Scientist: What surface of the target, a bacterial DUF2314 domain-containing protein, does this minibinder cover?

Target sequence: MSEKSQSNDKFDEPWDEPLFVAISKTDPATLAAYERALASVPKFIEHIERNADALCSAKLRFRDPDESERLGEDSFLFLWLTAVHYHAEERLFSGTFFEVPPALQKWHQAAQRLAFEGDDIFDWMVLAKGHLHGGFTLRVTRNKLAEKDRGSYDRYVGVSVYEPLPS

Starting binder: MSKREKELREGFRKRLREIIKEYEESTKDPESFQEFLRKLGSLHYEMDKELQKYYKEEKGLDYAEIVYDIIILLLYINR

Co-folded model of the target and the binder:
């Protein structure tokens, strides 16, 4: 599948200038995005079932046990899982860990699949031929970037069209 | 952006480029891909911790996430 030995095109442009934005735990736009994403999980299921070739991903929240104990309060990490499928009879999703930070490596490893419930979803996205469905927090991040940086962000996340979000 | 923040960002970008280059030069077998993902996760965790510390100490802010959806883009590109 990966047969090009001399080309850097696949990796040079999308990640050459990755941007990041620090977003407060109490950011109103982010909190609203979490609520809208959760409320629209049925639309995520529809897209998964209709779009066999789409990239389907879900953002989940994980407790960091060691940091939580050290701080005396819950400390969380947010991770995207990829290749998300929906198992209607079980009413469960499954997804693949893209990354697993050291804090979670006692329990999970990269490329491992995890089963989760719709109530566990903090964000969801379906990317089909550059058309983004969902991605509520990706849109919050994009809106916080200066206009000149949004093109680079879109290339980084692979989005050419932002489809209207479900109400 | 402060000099400290610029240095942190550039350091993480450099390490990210190294991780990606290492995988691109690998045999790309399943074990190499798992090692690549493990290194990405470790870098992202370190970046998250260092930046949260920086923003809390320098600006009095707690934050919820770092926008760095590298694997989604890589999976899309390699489909």
């Amino acid at each position: 599948m990966s047969e090009k030995s001399q080309s850097n095109d696949k990796f040079d442009e999308p990640w050459d200038e990755p941007l990041f934005v620090a977003i407060s735990k109490t950011d109103p736009a982010t909190l609203a995005a979490y609520e809208r994403a959760l409320a629209s999980v049925p639309k995520f299921i529809e897209h998964i079932e209709r779009n066999a070739d789409a990239l389907c991903s879900a953002k989940l929240r994980f407790r960091d046990p060691d940091e939580s104990e050290r701080l005396g309060e819950d400390s969380f990490l947010f991770l995207w899982l990829t290749a998300v499928h929906y198992h209607a009879e079980e009413r469960l999703f499954s997804g693949t860990f893209f990354e697993v930070p050291p804090a979670l490596q006692k329990w999970h490893q990269a490329a491992q699949r995890l089963a989760f419930e719709g109530d566990d979803i903090f964000d969801w996205m379906v990317l089909a031929k550059g058309h983004l469905h969902g991605g509520f927090t990706l849109r919050v991040t994009r809106n916080k970037l200066a206009e000149k940086d949004r093109g680079s962000y879109d290339r980084y996340v692979g989005v050419s069209v932002y489809e209207p979000l479900p109400s | 952006m402060s000099k400290r923040e610029k240095e942190l960002r550039e350091g993480f970008r450099k390490r990210l480029r190294e991780i990606i280059k290492e995988y691109e030069e690998s045999t790309k077998d399943p074990e190499s891909f798992q090692e690549f993902l493990r290194k990405l996760g470790s870098l992202h965790y370190e970046m998250d911790k260092e930046l949260q510390k920086y923003y809390k100490e320098e600006k009095g802010l707690d934050y919820a996430e770092i926008v760095y959806d590298i694997i989604i883009l890589l999976l899309y590109i390699n489909r």

Colleague: It covers the target's F20 to I23 strand, a sheet face around W80, and loops around F98 and P101, using three helices and a short strand. All structures and binding effects here come from computer prediction, not laboratory measurement.

Scientist: Take E5K, D48E, K49L and E65L. Binder E5 has no lasting contact, D48 grazes target L77, K49 forms salt bridges with target D64 and E67, and E65 with target K59.

Colleague: The design is predicted to bind more weakly, with no reliable pose. Leucine cannot form salt bridges, so losing K49's partners may contribute.

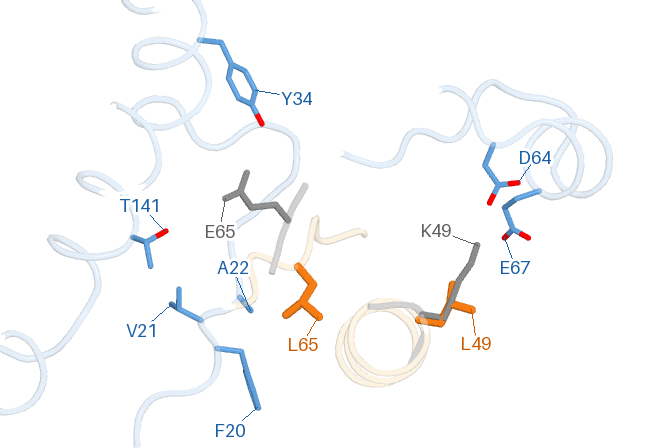
Swaps E65L and K49L near target F20, D64 and E67, with old side chains gray, new ones orange and target residues blue. These views use one predicted model apiece and draw its polar contacts as dashes; some don't hold up in repeat predictions, and the text doesn't count them.

Scientist: What about I20Q, Y55F, Y63A and R79I? On the target, the old isoleucine touches F11 and W15, both tyrosines A22, Y63 also I23, and the arginine brushes L55.

Colleague: Predicted affinity holds level, so the start remains the incumbent. In a shifted pose, contact with target W15 fades, while F55 reaches target F20 and I79 target F98. The changes may cancel.

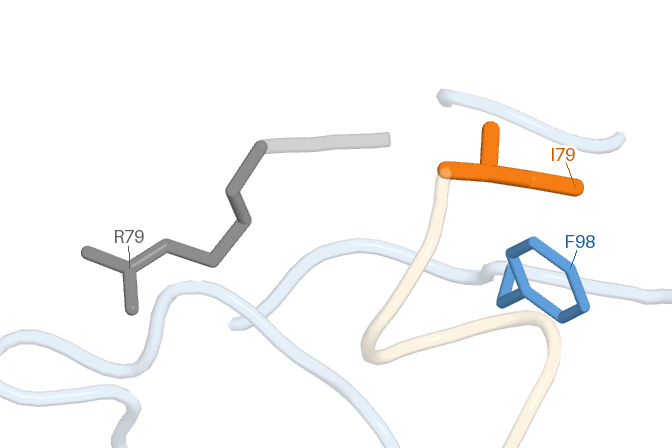
R79I beside target F98.

Scientist: And L75F alone? The leucine rests against target L55 and T82.

Colleague: No real change is predicted. The binder shifts and F75 only skims target F98, suggesting the ring is accommodated without adding useful packing.

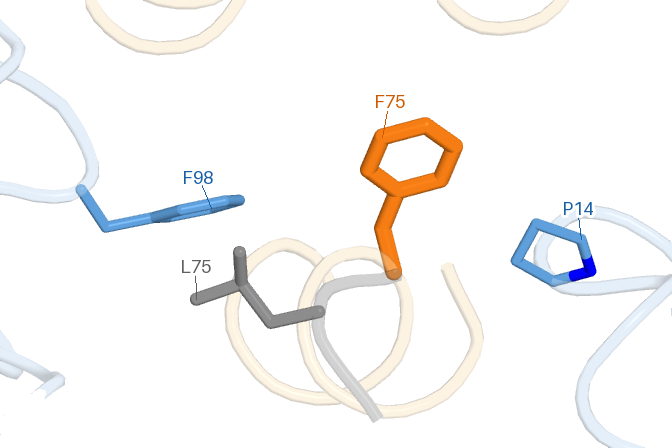
L75F with target P14 and F98.

Scientist: Consider D62S, I70F, I72Y and L73E. In order, the originals touch target K25, F98 (lightly), M125 and Y156.

Colleague: That brings a large predicted loss, and the placement is uncertain. Bulky rings and a new charge may disrupt the third helix's fit against hydrophobic residues.

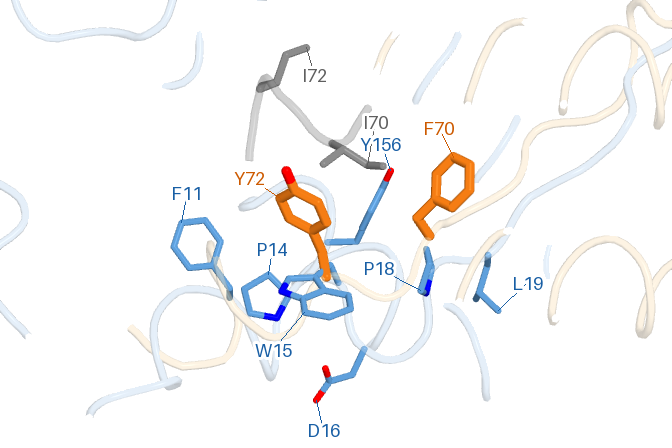
I72Y and I70F with target W15, L19 and Y156.

Scientist: How do E65Q, L74Y and I77V fare? E65 pairs with target K59, and the other two make no steady contact.

Colleague: Affinity is expected to stay about the same, so none is kept. The pose moves, Q65 makes a backbone hydrogen bond with target I23, and Y74 meets target F98. Binder D69 takes over the K59 salt bridge, perhaps compensating, while binder L37 and H44 lose some packing.

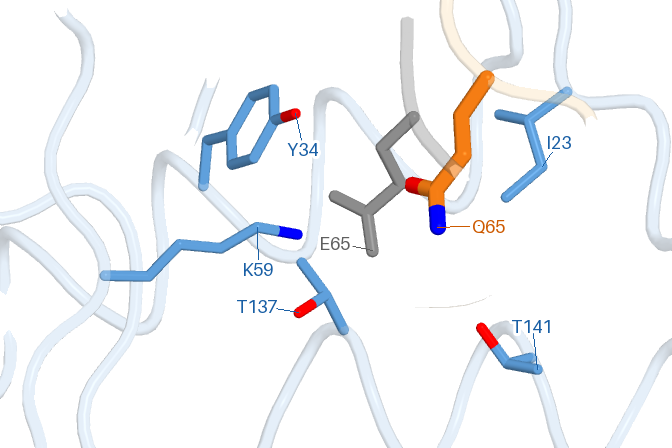
E65Q near target I23, Y34 and K59.

Scientist: Then R17W, R38E, L51H and E65R? R17 lies on target W15, R38 grazes target Q105, L51 covers target F20, and E65 has its K59 salt bridge.

Colleague: These are expected to reduce affinity sharply, with no trustworthy pose. Histidine is a polar substitute against F20's ring, and arginine could repel target K59.

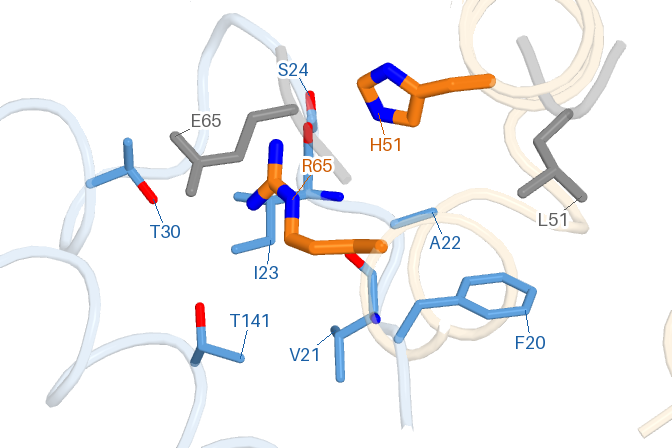
E65R and L51H along target F20 to S24.

Scientist: What of E24R, D62E, E65D and L73R, replacing residues that contact target F11, K25, K59 and Y156, respectively?

Colleague: Weaker binding is predicted, and the pose is unresolved. Binder L73 again becomes charged, now with the opposite sign, so lost hydrophobic packing is one possible cause.

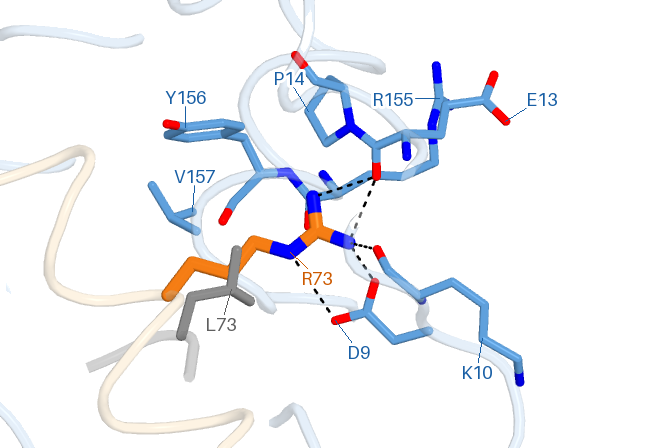
L73R near target R155, Y156 and V157.

Scientist: And R79F by itself, where the arginine just brushes target L55?

Colleague: The prediction is essentially unchanged. The pose shifts, but F79 finds no lasting partner, so this end of the binder probably contributes little.

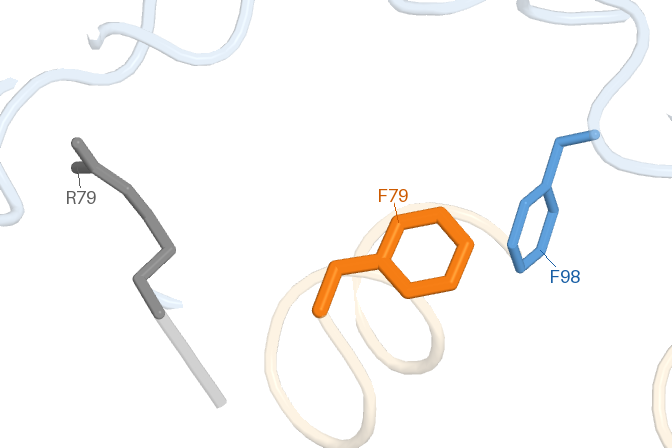
R79F with target F98.

Scientist: Take E5K, L37F, I72T and R79Q. Binder E5 and R79 touch little or nothing, L37 sits against target F98 and A110, and I72 against target M125.

Colleague: It is a predicted loss, without a dependable pose. Phenylalanine may crowd L37's site, and the smaller, polar threonine may pack less well than isoleucine.

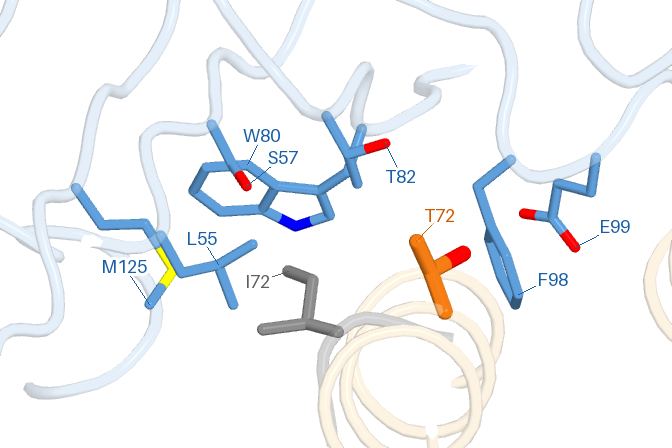
I72T near target W80, F98 and M125.

Scientist: How about E5I, R9Q, E65D and Y68Q? E5 has no steady partner, while the others contact target F20, K59 and P18, respectively.

Colleague: This design is predicted to bind more weakly, and its placement is unclear. The glutamines may offer less packing surface than arginine and tyrosine.

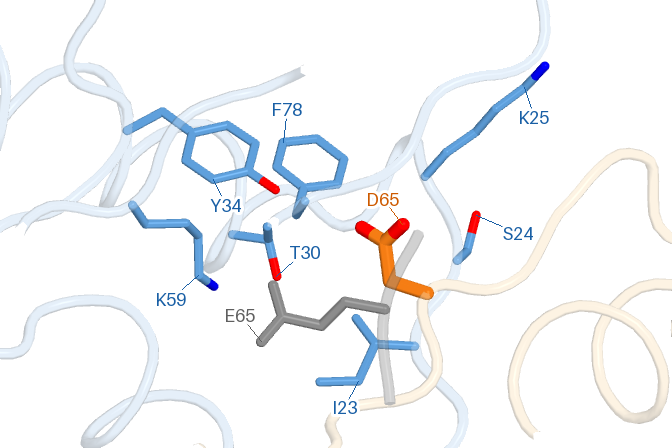
E65D near target I23, K59 and F78.

Scientist: Now S42D, Y63N, A64V and L74Y. Binder S42 skims target P102 and Q105, Y63 rests on target A22 and I23, and A64 touches target K25 and hydrogen-bonds backbone to backbone with I23. L74 has no steady contact.

Colleague: The design is predicted to bind more tightly and becomes the incumbent. N63 forms a backbone hydrogen bond with target K25, Y74 lies against target T82 and F98, and D42 and V64 make only glancing contact. Binder E65 and V67 pair with the target's backbone at I23 and V21. Better strand pairing and aromatic packing may both help, though L74Y also appears in an earlier design with no predicted gain.

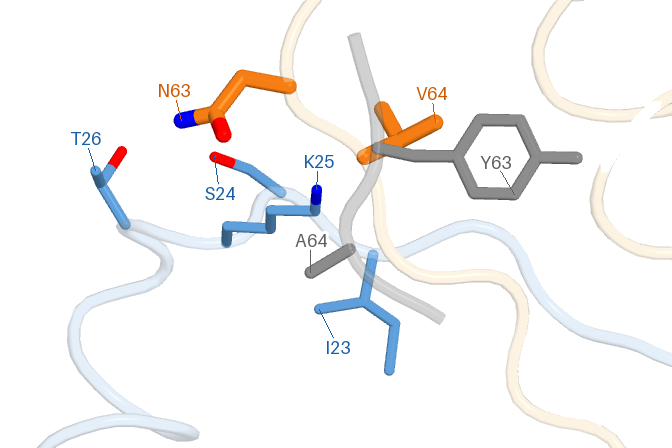
Y63N and A64V beside target I23 to T26.

Scientist: From there, what do R9Y, R13K and F36N do? R9 packs against target F20 and hydrogen-bonds to its backbone, R13 touches target D16, and F36 grazes target F98.

Colleague: They are expected to reduce affinity. Y9 and K13 both touch F20, but the hydrogen bond is gone, N36 has no partner, and packing on target W15, F78 and L127 lapses. Arginine's long reach to the backbone may matter.

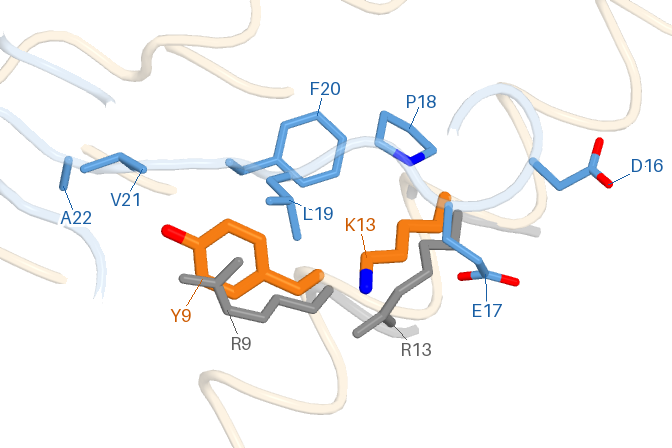
R13K and R9Y along target D16 to A22.

Scientist: And L51D, E65Q, Y76E and R79A? L51 covers target F20, E65 contacts target I23 and F78, Y76 touches target W15, and R79 nothing lasting.

Colleague: Much weaker binding is predicted, with no credible pose. Burying aspartate against F20 would be costly, which fits the large predicted loss in the design containing L51H.

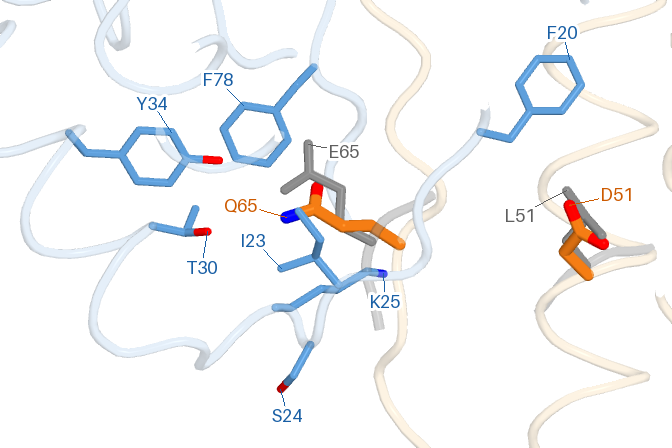
E65Q and L51D near target F20, I23 and F78.

Scientist: Consider G41A, D42K, L75R and Y76L. G41 and D42 skim the target around P102, L75 rests on target L55 and L127, and Y76 on target W15.

Colleague: The result is a predicted loss. A41 reaches target V100, but the pose shifts, R75 and L76 lose their partners, and binder I71 leaves target W80. Position 75 tolerates phenylalanine, so arginine's charge may be unwelcome on this hydrophobic patch.

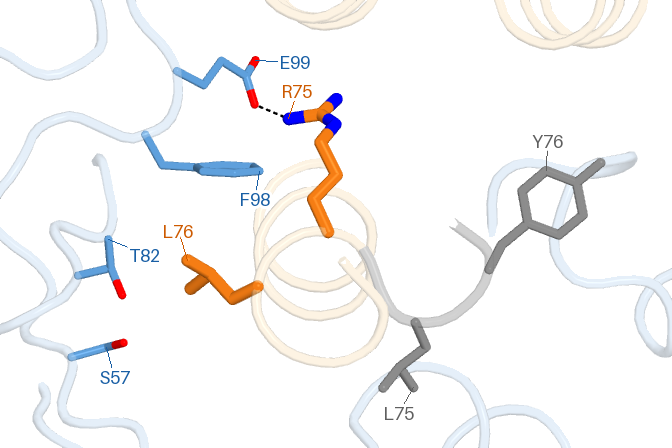
Y76L and L75R with target T82, F98 and E99.

Scientist: What about R9A, L40M, H44F and V67A? R9 hydrogen-bonds to target F20, L40 touches target F98, H44 hydrogen-bonds to target E99, and V67 pairs with target V21 and packs against I23.

Colleague: Predicted binding weakens. A9 still touches F20 but loses the hydrogen bond, M40 and F44 make no steady contact, and A67 keeps only its backbone pairing. The loss is probably shared among these sites.

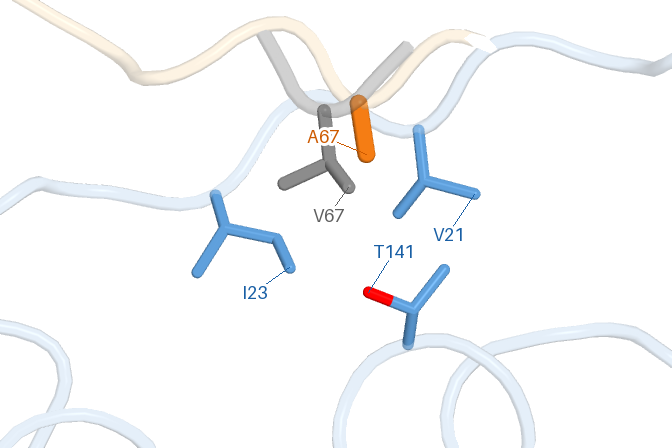
V67A beside target V21, I23 and T141.

Scientist: And K56R alone, at a lysine with no lasting target contact?

Colleague: It is expected to enhance affinity, making this the incumbent. R56 sits near target R70, a like charge, so its own contacts don't explain the predicted gain. Elsewhere, binder R13, F33 and H44 gain packing on target E17, F98 and P101, respectively, while I20 and Y76 leave target W15.

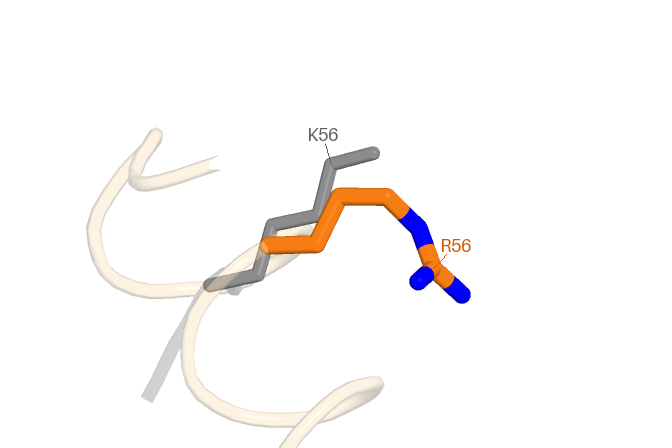
K56R, with no target residue close enough to draw.

Scientist: Then E65Q, I70N and I77V? E65 pairs with target I23, touches target K25 and F78, and hydrogen-bonds to target Y34. I70 rests on target F98 and E99, and I77 has no steady partner.

Colleague: This is a predicted gain, and all three are kept. Q65 retains I23 and F78, N70 only grazes its old partners, and V77 stays free. Binder N63 adds a hydrogen bond to target S24, and L40 and Y68 reach target E99 and L19, though R13 and L75 lose some packing. The binder may settle better overall, but no single swap can take credit.

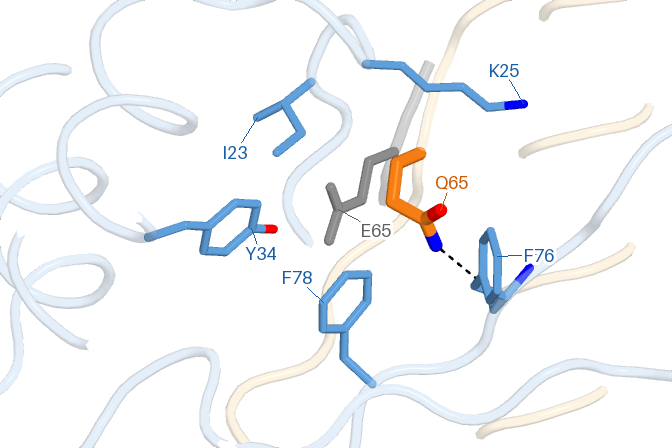
E65Q among target I23, K25, Y34 and F78.

Scientist: Which design comes out best?

Colleague: That one, carrying S42D, K56R, Y63N, A64V, E65Q, I70N, L74Y and I77V. It is predicted to bind far more tightly than the start, with a confidently modelled interface.

Final binder: MSKREKELREGFRKRLREIIKEYEESTKDPESFQEFLRKLGDLHYEMDKELQKYYREEKGLDNVQIVYDNIILYLYVNR

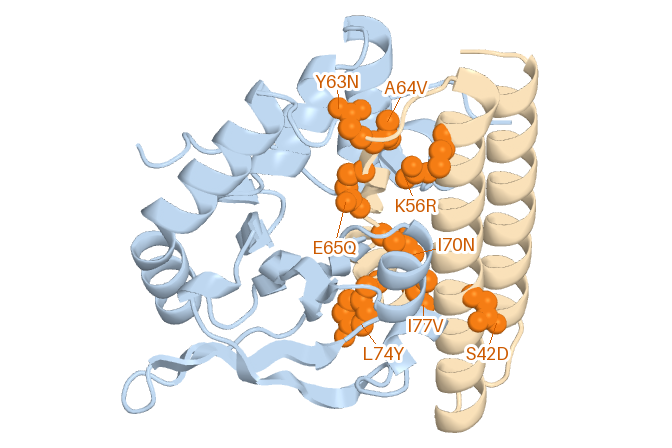
The final complex, with the target pale blue, the binder pale orange and side chains that differ from the start as orange spheres.

Scientist: So what does this target want from a binder?

Colleague: The predictions favor backbone pairing, with binder N63, Q65 and V67 running alongside target K25, I23 and V21. They also favor hydrophobic cover: binder M47, L51, I66 and Y68 on target F20, and F33, F36, L37, L40 and Y74 on target F98. In the third helix, aliphatic I71 and L75 suit the sheet around target L55, while I72 meets target Y156 and V157.

Polar side chains supply specific partners. Binder R9 hydrogen-bonds to target F20's backbone, H44 to target E99 and Y45 to target D64, while D69 engages target K59 and W80. Arginine at binder position 56 is favored for unclear reasons.

The predictions argue against polar residues at binder positions 51 and 72, charges at 73 and 75, and replacing R9, although each warning rests on combined swaps. Simply adding an aromatic ring at 75 or 79 brings no predicted gain.